# Fitting a minibinder to the strands and loop of IalB

A surface built from β-strands poses a mixed chemical problem. Its exposed backbone needs hydrogen-bond partners at the proper spacing, while its side chains can place grease and charge right next to each other. Invasion protein IalB from Methylobacteriaceae presented such a surface to a 78-residue minibinder, with leucine, arginine and histidine on its strands and a phenylalanine on a nearby loop.

Target sequence: MRVALFAVAACLASPLGAAEDAGQTVASEGDWVLRKAGHPSSGDAGCILAPKTRSRIQIVGDRLEVTGLPKNSILNYQYRIDDGPVSNAMFPTAQMQEIGVISLNGDVLKSILNGRRFSIRLLDRWHEAITEEISLAGLRSLRDQRADACKSSGAEGQPSRAPGSG

Starting binder: GIRRRIRPRLLWPQDPEDDPDAYQPIEVELEVDEDALGDHEVTSTQTVTFLGRTYRLTNTVSFNGGTPTSIKIDRRKL

Predicted starting complex, target first:
Amino acid sequence: MRVALFAVAACLASPLGAAEDAGQTVASEGDWVLRKAGHPSSGDAGCILAPKTRSRIQIVGDRLEVTGLPKNSILNYQYRIDDGPVSNAMFPTAQMQEIGVISLNGDVLKSILNGRRFSIRLLDRWHEAITEEISLAGLRSLRDQRADACKSSGAEGQPSRAPGSG
Amino acid sequence: GIRRRIRPRLLWPQDPEDDPDAYQPIEVELEVDEDALGDHEVTSTQTVTFLGRTYRLTNTVSFNGGTPTSIKIDRRKL
Repeated sequence: MRVALFAVAACLASPLGAAEDAGQTVASEGDWVLRKAGHPSSGDAGCILAPKTRSRIQIVGDRLEVTGLPKNSILNYQYRIDDGPVSNAMFPTAQMQEIGVISLNGDVLKSILNGRRFSIRLLDRWHEAITEEISLAGLRSLRDQRADACKSSGAEGQPSRAPGSG
Repeated sequence: GIRRRIRPRLLWPQDPEDDPDAYQPIEVELEVDEDALGDHEVTSTQTVTFLGRTYRLTNTVSFNGGTPTSIKIDRRKL
């Protein structure tokens, strides 16, 4: 009895993974933060834009990603920007299914960056909807700051190895 | 070429004024030409009943080759 309660409490009281995986916040604007990944090998897109509220959504490079989805289990998804129309039902690619991530890019991302709210509904194979809804306040401005803000921690972030190209 | 029938399931597209938690999966029946090349669209129609009303759906399915990529549903109440 107490052992089961202790085990549940211990699981709930283990914040180590979240703190270590959050990266370093290097800028914040509105409802968004910019985090520098802790791994130098994250490439040039090692800076991640994420909502301040906990969400599956992040922006990496030129893609909005819905992460942490059950693999091979998303039938389709539909998104909406502001009070605009619901998008066509989109089918995940095989790669999206394998890694459990839905990606939006190109003109869709451009439209998101000009909006105030974004929502997405994903239908899973159990016919349940997974829904994310976020404010976009501050996102465009923070994205415009990304290159400068991420290099502001540059001296410590430099890896100890030589560059691949020289 | 080789054609097969598939029935993707998707959520009923709702207007902004509808209850956002009220949704109904619908099935869209289509035939896929596995030998098709490039991007193309196929249009089909179906009649469905949703919340006691009957609608004609015009489904426009986009393909990349034999792989469906999206479905646009235009509905008209009958």

All structures and binding changes here were computed, not measured. Each candidate was made from the best design so far, called the reference.

## The first two strands and their connecting loop

The first candidate, R7->F + P25->E, changed binder residues in strands 1 and 2, neither in steady contact with the target. With these mutations, the predicted affinity rose, and the candidate became the reference. F7 still had no stable partner, but E25 lay against target L123 and H127 and hydrogen-bonded to the histidine. The glutamate's reach and polar tip offered a plausible explanation, although neither mutation was tested alone.

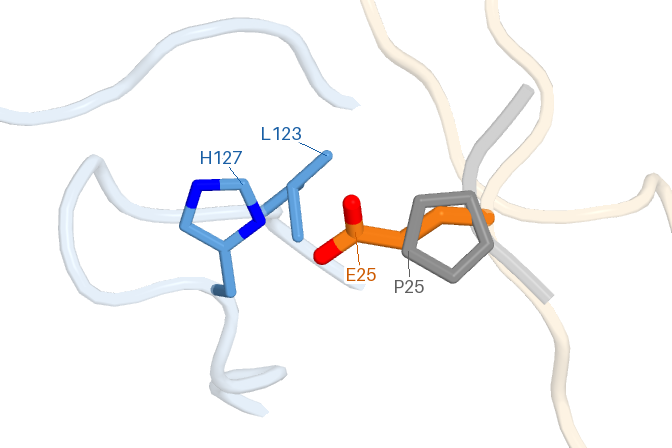
P25->E beside target L123 and H127, with the old side chain gray, the new one orange and target residues blue. Throughout, dashed lines are the polar contacts of just the one model drawn; a bond that most other predictions lack is treated as absent in the text.

L30->F enlarged a strand 2 residue that had no lasting contact with the target. For this variant, the modelled interface bound worse, and leucine stayed. F30 did not engage the target either, while binder Q14 lost its hydrogen bond to target R121 and binder P16 lost its packing against target R80. The larger ring may have disturbed the loop indirectly.

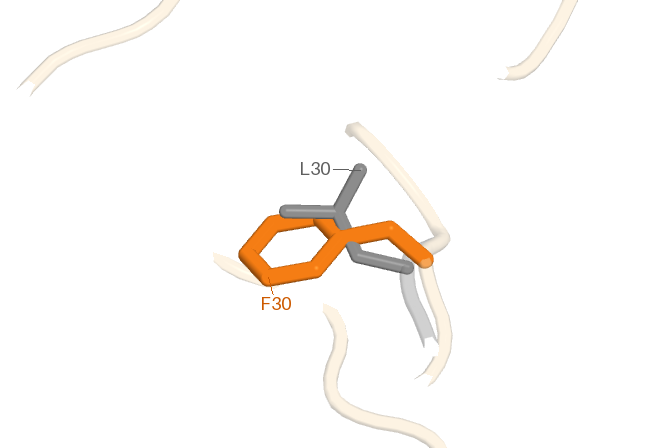
L30->F, with no target residue close enough to be drawn.

Q14->V replaced the loop glutamine that hydrogen-bonded to target R121. In this binder, the mutation left predicted binding about the same, and it was not kept. V14 made no steady contact, and packing was lost between binder P16 and target R80 and between binder E25 and target L123. The glutamine's hydrogen bond was apparently dispensable.

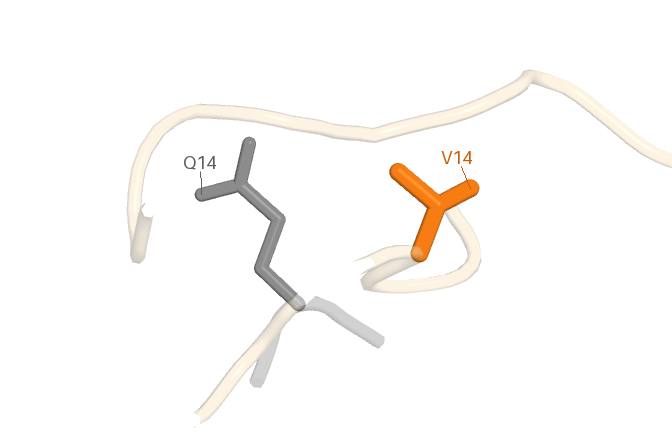
Q14->V, with the old binder laid onto the new pose and no target residue near enough to draw.

Y23->E put an acid in place of a loop tyrosine that rested against target R121. The binder bearing it was predicted to stick less well than the reference. E23 formed a salt bridge with R121, and binder R9 gained a hydrogen bond to target H127, but binder P13 left target V86 and the Q14 hydrogen bond disappeared. The charge pair seemingly could not repay the lost packing.

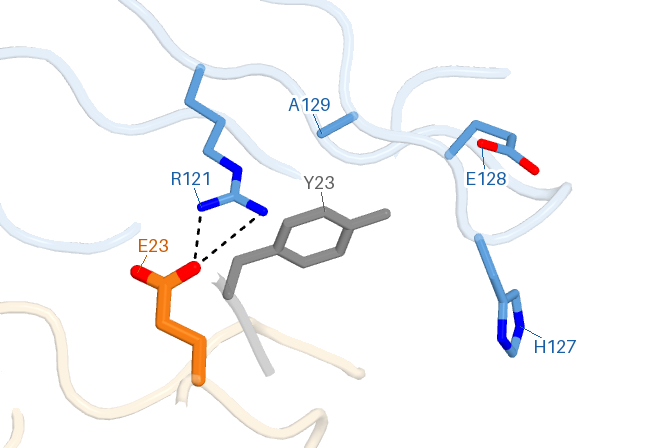
Y23->E near target R121, H127, E128 and A129.

## Strand 1, from target R121 to F91

L11->R changed a strand 1 leucine that packed against target R121 and L123 and made a backbone hydrogen bond to target Q78. This variant was expected to bind far more weakly than the reference. R11 kept the backbone bond and still touched R121, but it lost L123, the pose shifted, and binder P13, Q14 and P16 lost contacts. Placing a positive charge beside the target's arginine probably contributed.

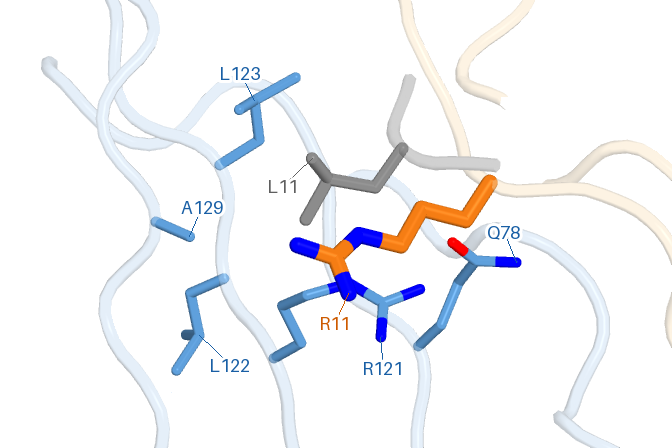
L11->R among target Q78, R121, L122, L123 and A129.

L11->N swapped the same leucine for a small, neutral amide. Here the modelled binder held the target far more loosely. N11 only grazed target R121, with neither the Q78 bond nor the L123 packing. In the shifted pose, binder I6 reached target F91, while binder L10 left target A89. Charge repulsion, it seemed, was not the only way to upset this position.

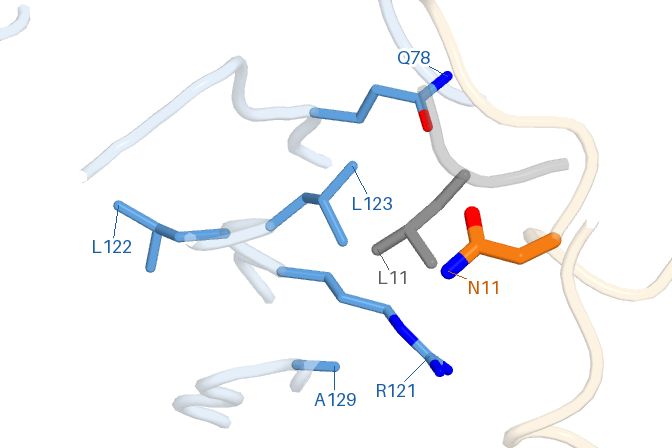
L11->N among target Q78, R121, L122, L123 and A129.

L11->T tried a short, β-branched residue where leucine had met target R121 and L123. With threonine, predicted affinity fell sharply, so leucine remained. T11 hydrogen-bonded to target Q78 and touched R121 but not L123, and binder Q14 and P16 lost their contacts. Arginine, asparagine and threonine had all given up leucine's hydrophobic fit, apparently without adequate compensation.

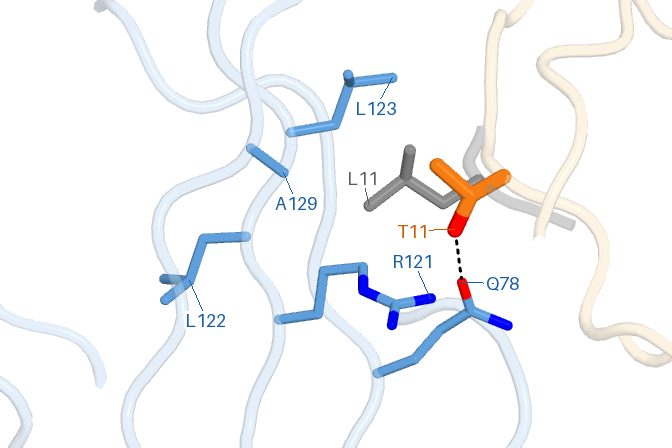
L11->T among target Q78, R121, L122, L123 and A129.

P8->Y replaced a strand 1 proline that sat against target F91. For this variant, the interface was predicted to bind better, and it became the reference. Y8 also packed against F91, while binder Q14 lost its hydrogen bond to target R121. Tyrosine offers a broad aromatic face and a backbone NH that proline lacks, and either could have helped.

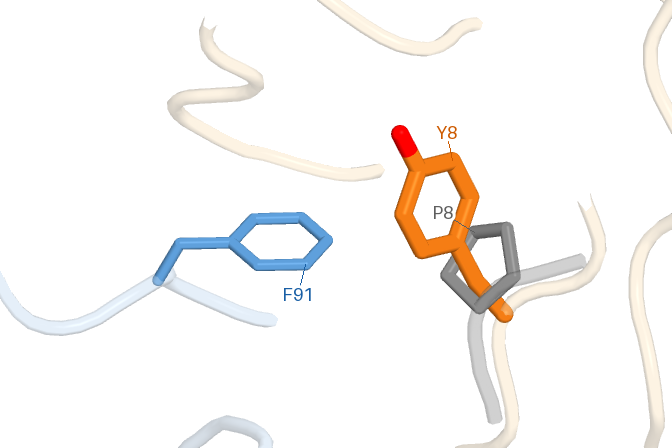
P8->Y beside target F91.

## The binder's loop and strand 5

P16->A altered a loop proline that only brushed target R80, D83, G84 and P85. In this binder, the mutation greatly reduced predicted binding and was dropped. A16 had no steady contact, and the pose moved: binder Y8, R9 and L10 lost their respective holds on target F91, N76 and A89, though other strand 1 contacts formed. Proline's faint contacts did not explain so large a loss, but its rigidity may have shaped the loop.

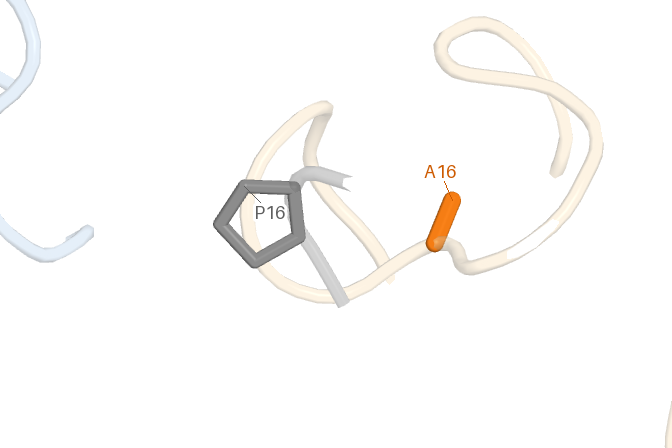
P16->A, with the old binder laid onto the new pose and no target residue within drawing distance.

I71->T changed a strand 5 isoleucine that paired backbone to backbone with target A89 and leaned on target F91. The binder bearing threonine was predicted to stick far worse than the reference. In a shifted pose, T71 made a backbone hydrogen bond to target N88 and packed against A89 instead. Binder W12 gained packing, but binder Y8 lost F91. The smaller, more polar side chain probably suited the phenylalanine poorly.

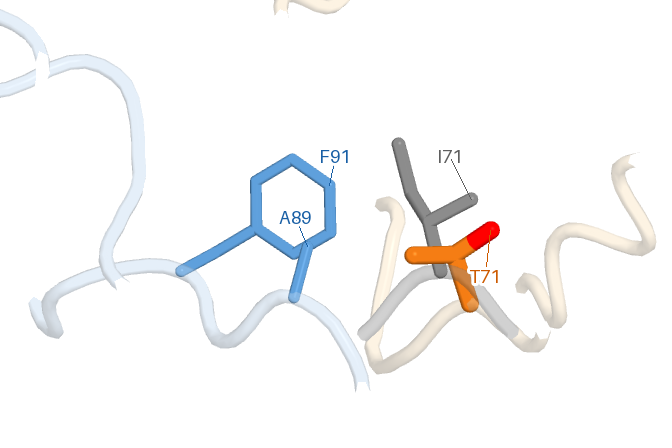
I71->T beside target A89 and F91.

W12->M + I71->Y replaced both that isoleucine and a loop tryptophan that lightly touched target R121. The variant was expected to show far weaker binding than the reference and was not kept. Its pose was too uncertain for contacts to be read. Tyrosine may have been too bulky, but the loss could not be assigned to either mutation.

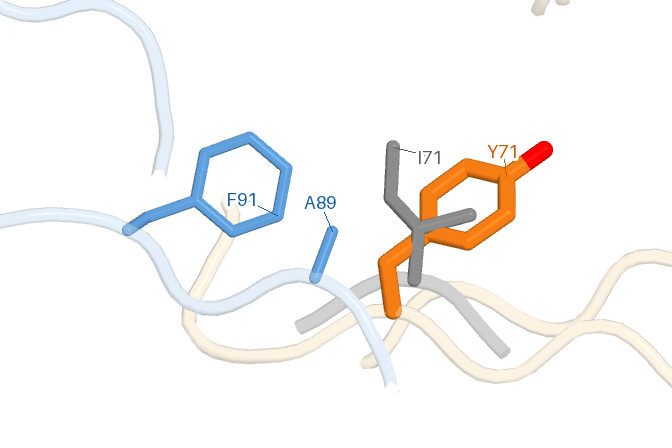
I71->Y with target A89 and F91.

## Strand 1 along target N76 and Q78

L11->E placed a negative charge where leucine packed against target R121 and L123 and bonded through the backbone to Q78. This candidate was predicted to bind about as tightly as the reference, which stayed unchanged. E11 lay against R121 and formed a salt bridge with it. The pose shifted, with binder F7 taking over from R9 at target N76 and H127. The charge pair may have supplied compensation that the other replacements lacked, although those were tested before Y8 was present.

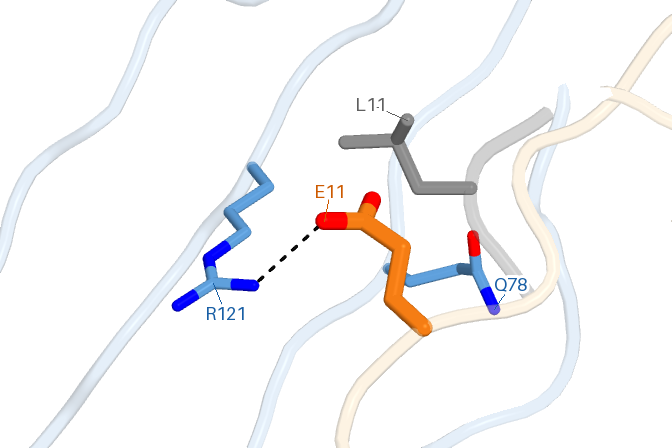
L11->E near target Q78 and R121, with the old binder laid onto the new pose.

R9->V shortened a strand 1 arginine that made a backbone hydrogen bond to target N76 and rested on target H127. With valine, predicted affinity rose, and the candidate became the reference. V9 itself only skimmed target N76, Q78, A89 and L123, but the pose changed around it. Binder F7 replaced Y8 on target F91, Y8 picked up target L75 and the N76 backbone bond, and binder L11 lost its bond to Q78. Valine favors β-strands and may have let this one settle into a better alignment.

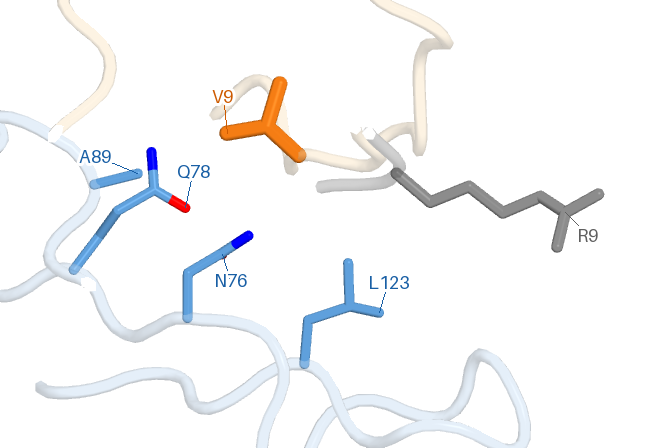
R9->V near target N76, Q78, A89 and L123, with the old binder laid onto the new pose.

## The flanks at target A129 and F91

Y23->V trimmed the loop tyrosine, which now lay against target R121 and A129. For this variant, the modelled interface bound about the same, and tyrosine was retained. V23 kept only R121. Binder D21 gained a salt bridge to that arginine, while binder P13 lost a backbone hydrogen bond to target R80. The gains and losses may have cancelled.

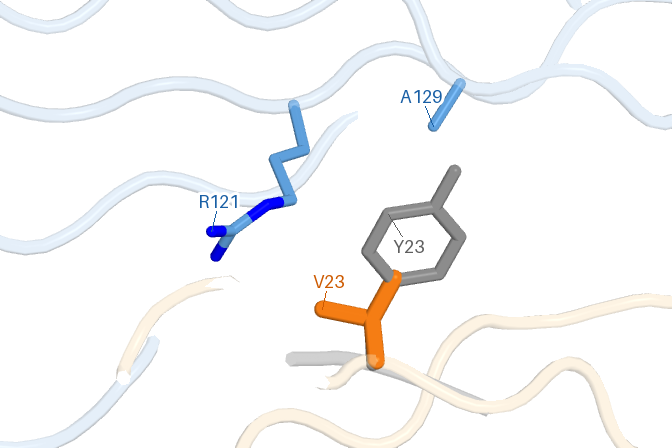
Y23->V beside target R121 and A129.

P68->Y replaced a strand 5 proline that touched target F91. In this binder, the mutation did not appreciably alter predicted binding and was not carried forward. Y68 met the same phenylalanine, which suggested that proline already supplied the useful contact.

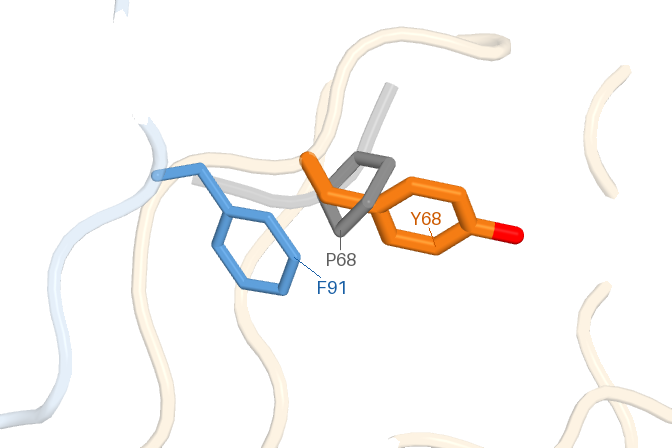
P68->Y beside target F91.

## The whole interface

The best design carried R7->F + P8->Y + R9->V + P25->E. It was predicted to bind far better than the starting binder, and its interface was modelled with confidence.

Final binder: GIRRRIFYVLLWPQDPEDDPDAYQEIEVELEVDEDALGDHEVTSTQTVTFLGRTYRLTNTVSFNGGTPTSIKIDRRKL

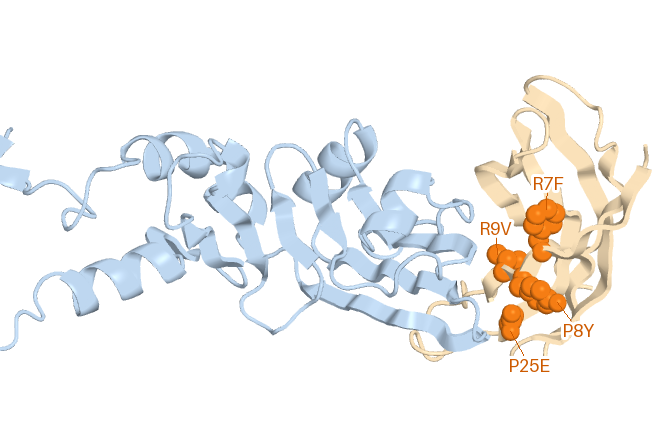
The final complex, with the target pale blue, the binder pale orange and side chains that differ from the start as orange spheres.

The predictions favored backbone hydrogen bonds supported by hydrophobic packing. On strand 5, binder T69 and I71 paired with the backbones of target F91 and A89, while binder F7, P68 and I71 gathered around F91. On strand 1, they favored tyrosine at position 8 and valine over arginine at 9. In that arrangement, binder Y8 and L10 made backbone hydrogen bonds to target N76 and Q78, and L10 covered target R121 and L123 as L11 once had.

In the binder's loop, the large aromatic W12 spread across target Q78 to R80, V86 and S119 to R121, while E25 on strand 2 gave target H127 a hydrogen-bond partner. Neither contribution was tested alone. Binder position 23 did better with tyrosine or valine against R121 than with glutamate.

The predictions argued against threonine at binder position 71, alanine in place of P16 and a bulkier ring at 30. Where strand 1 faced target R121 and L123, they disfavored a positive charge or a small, neutral polar residue. They tolerated a salt-bridging glutamate there, but nothing tried improved on leucine.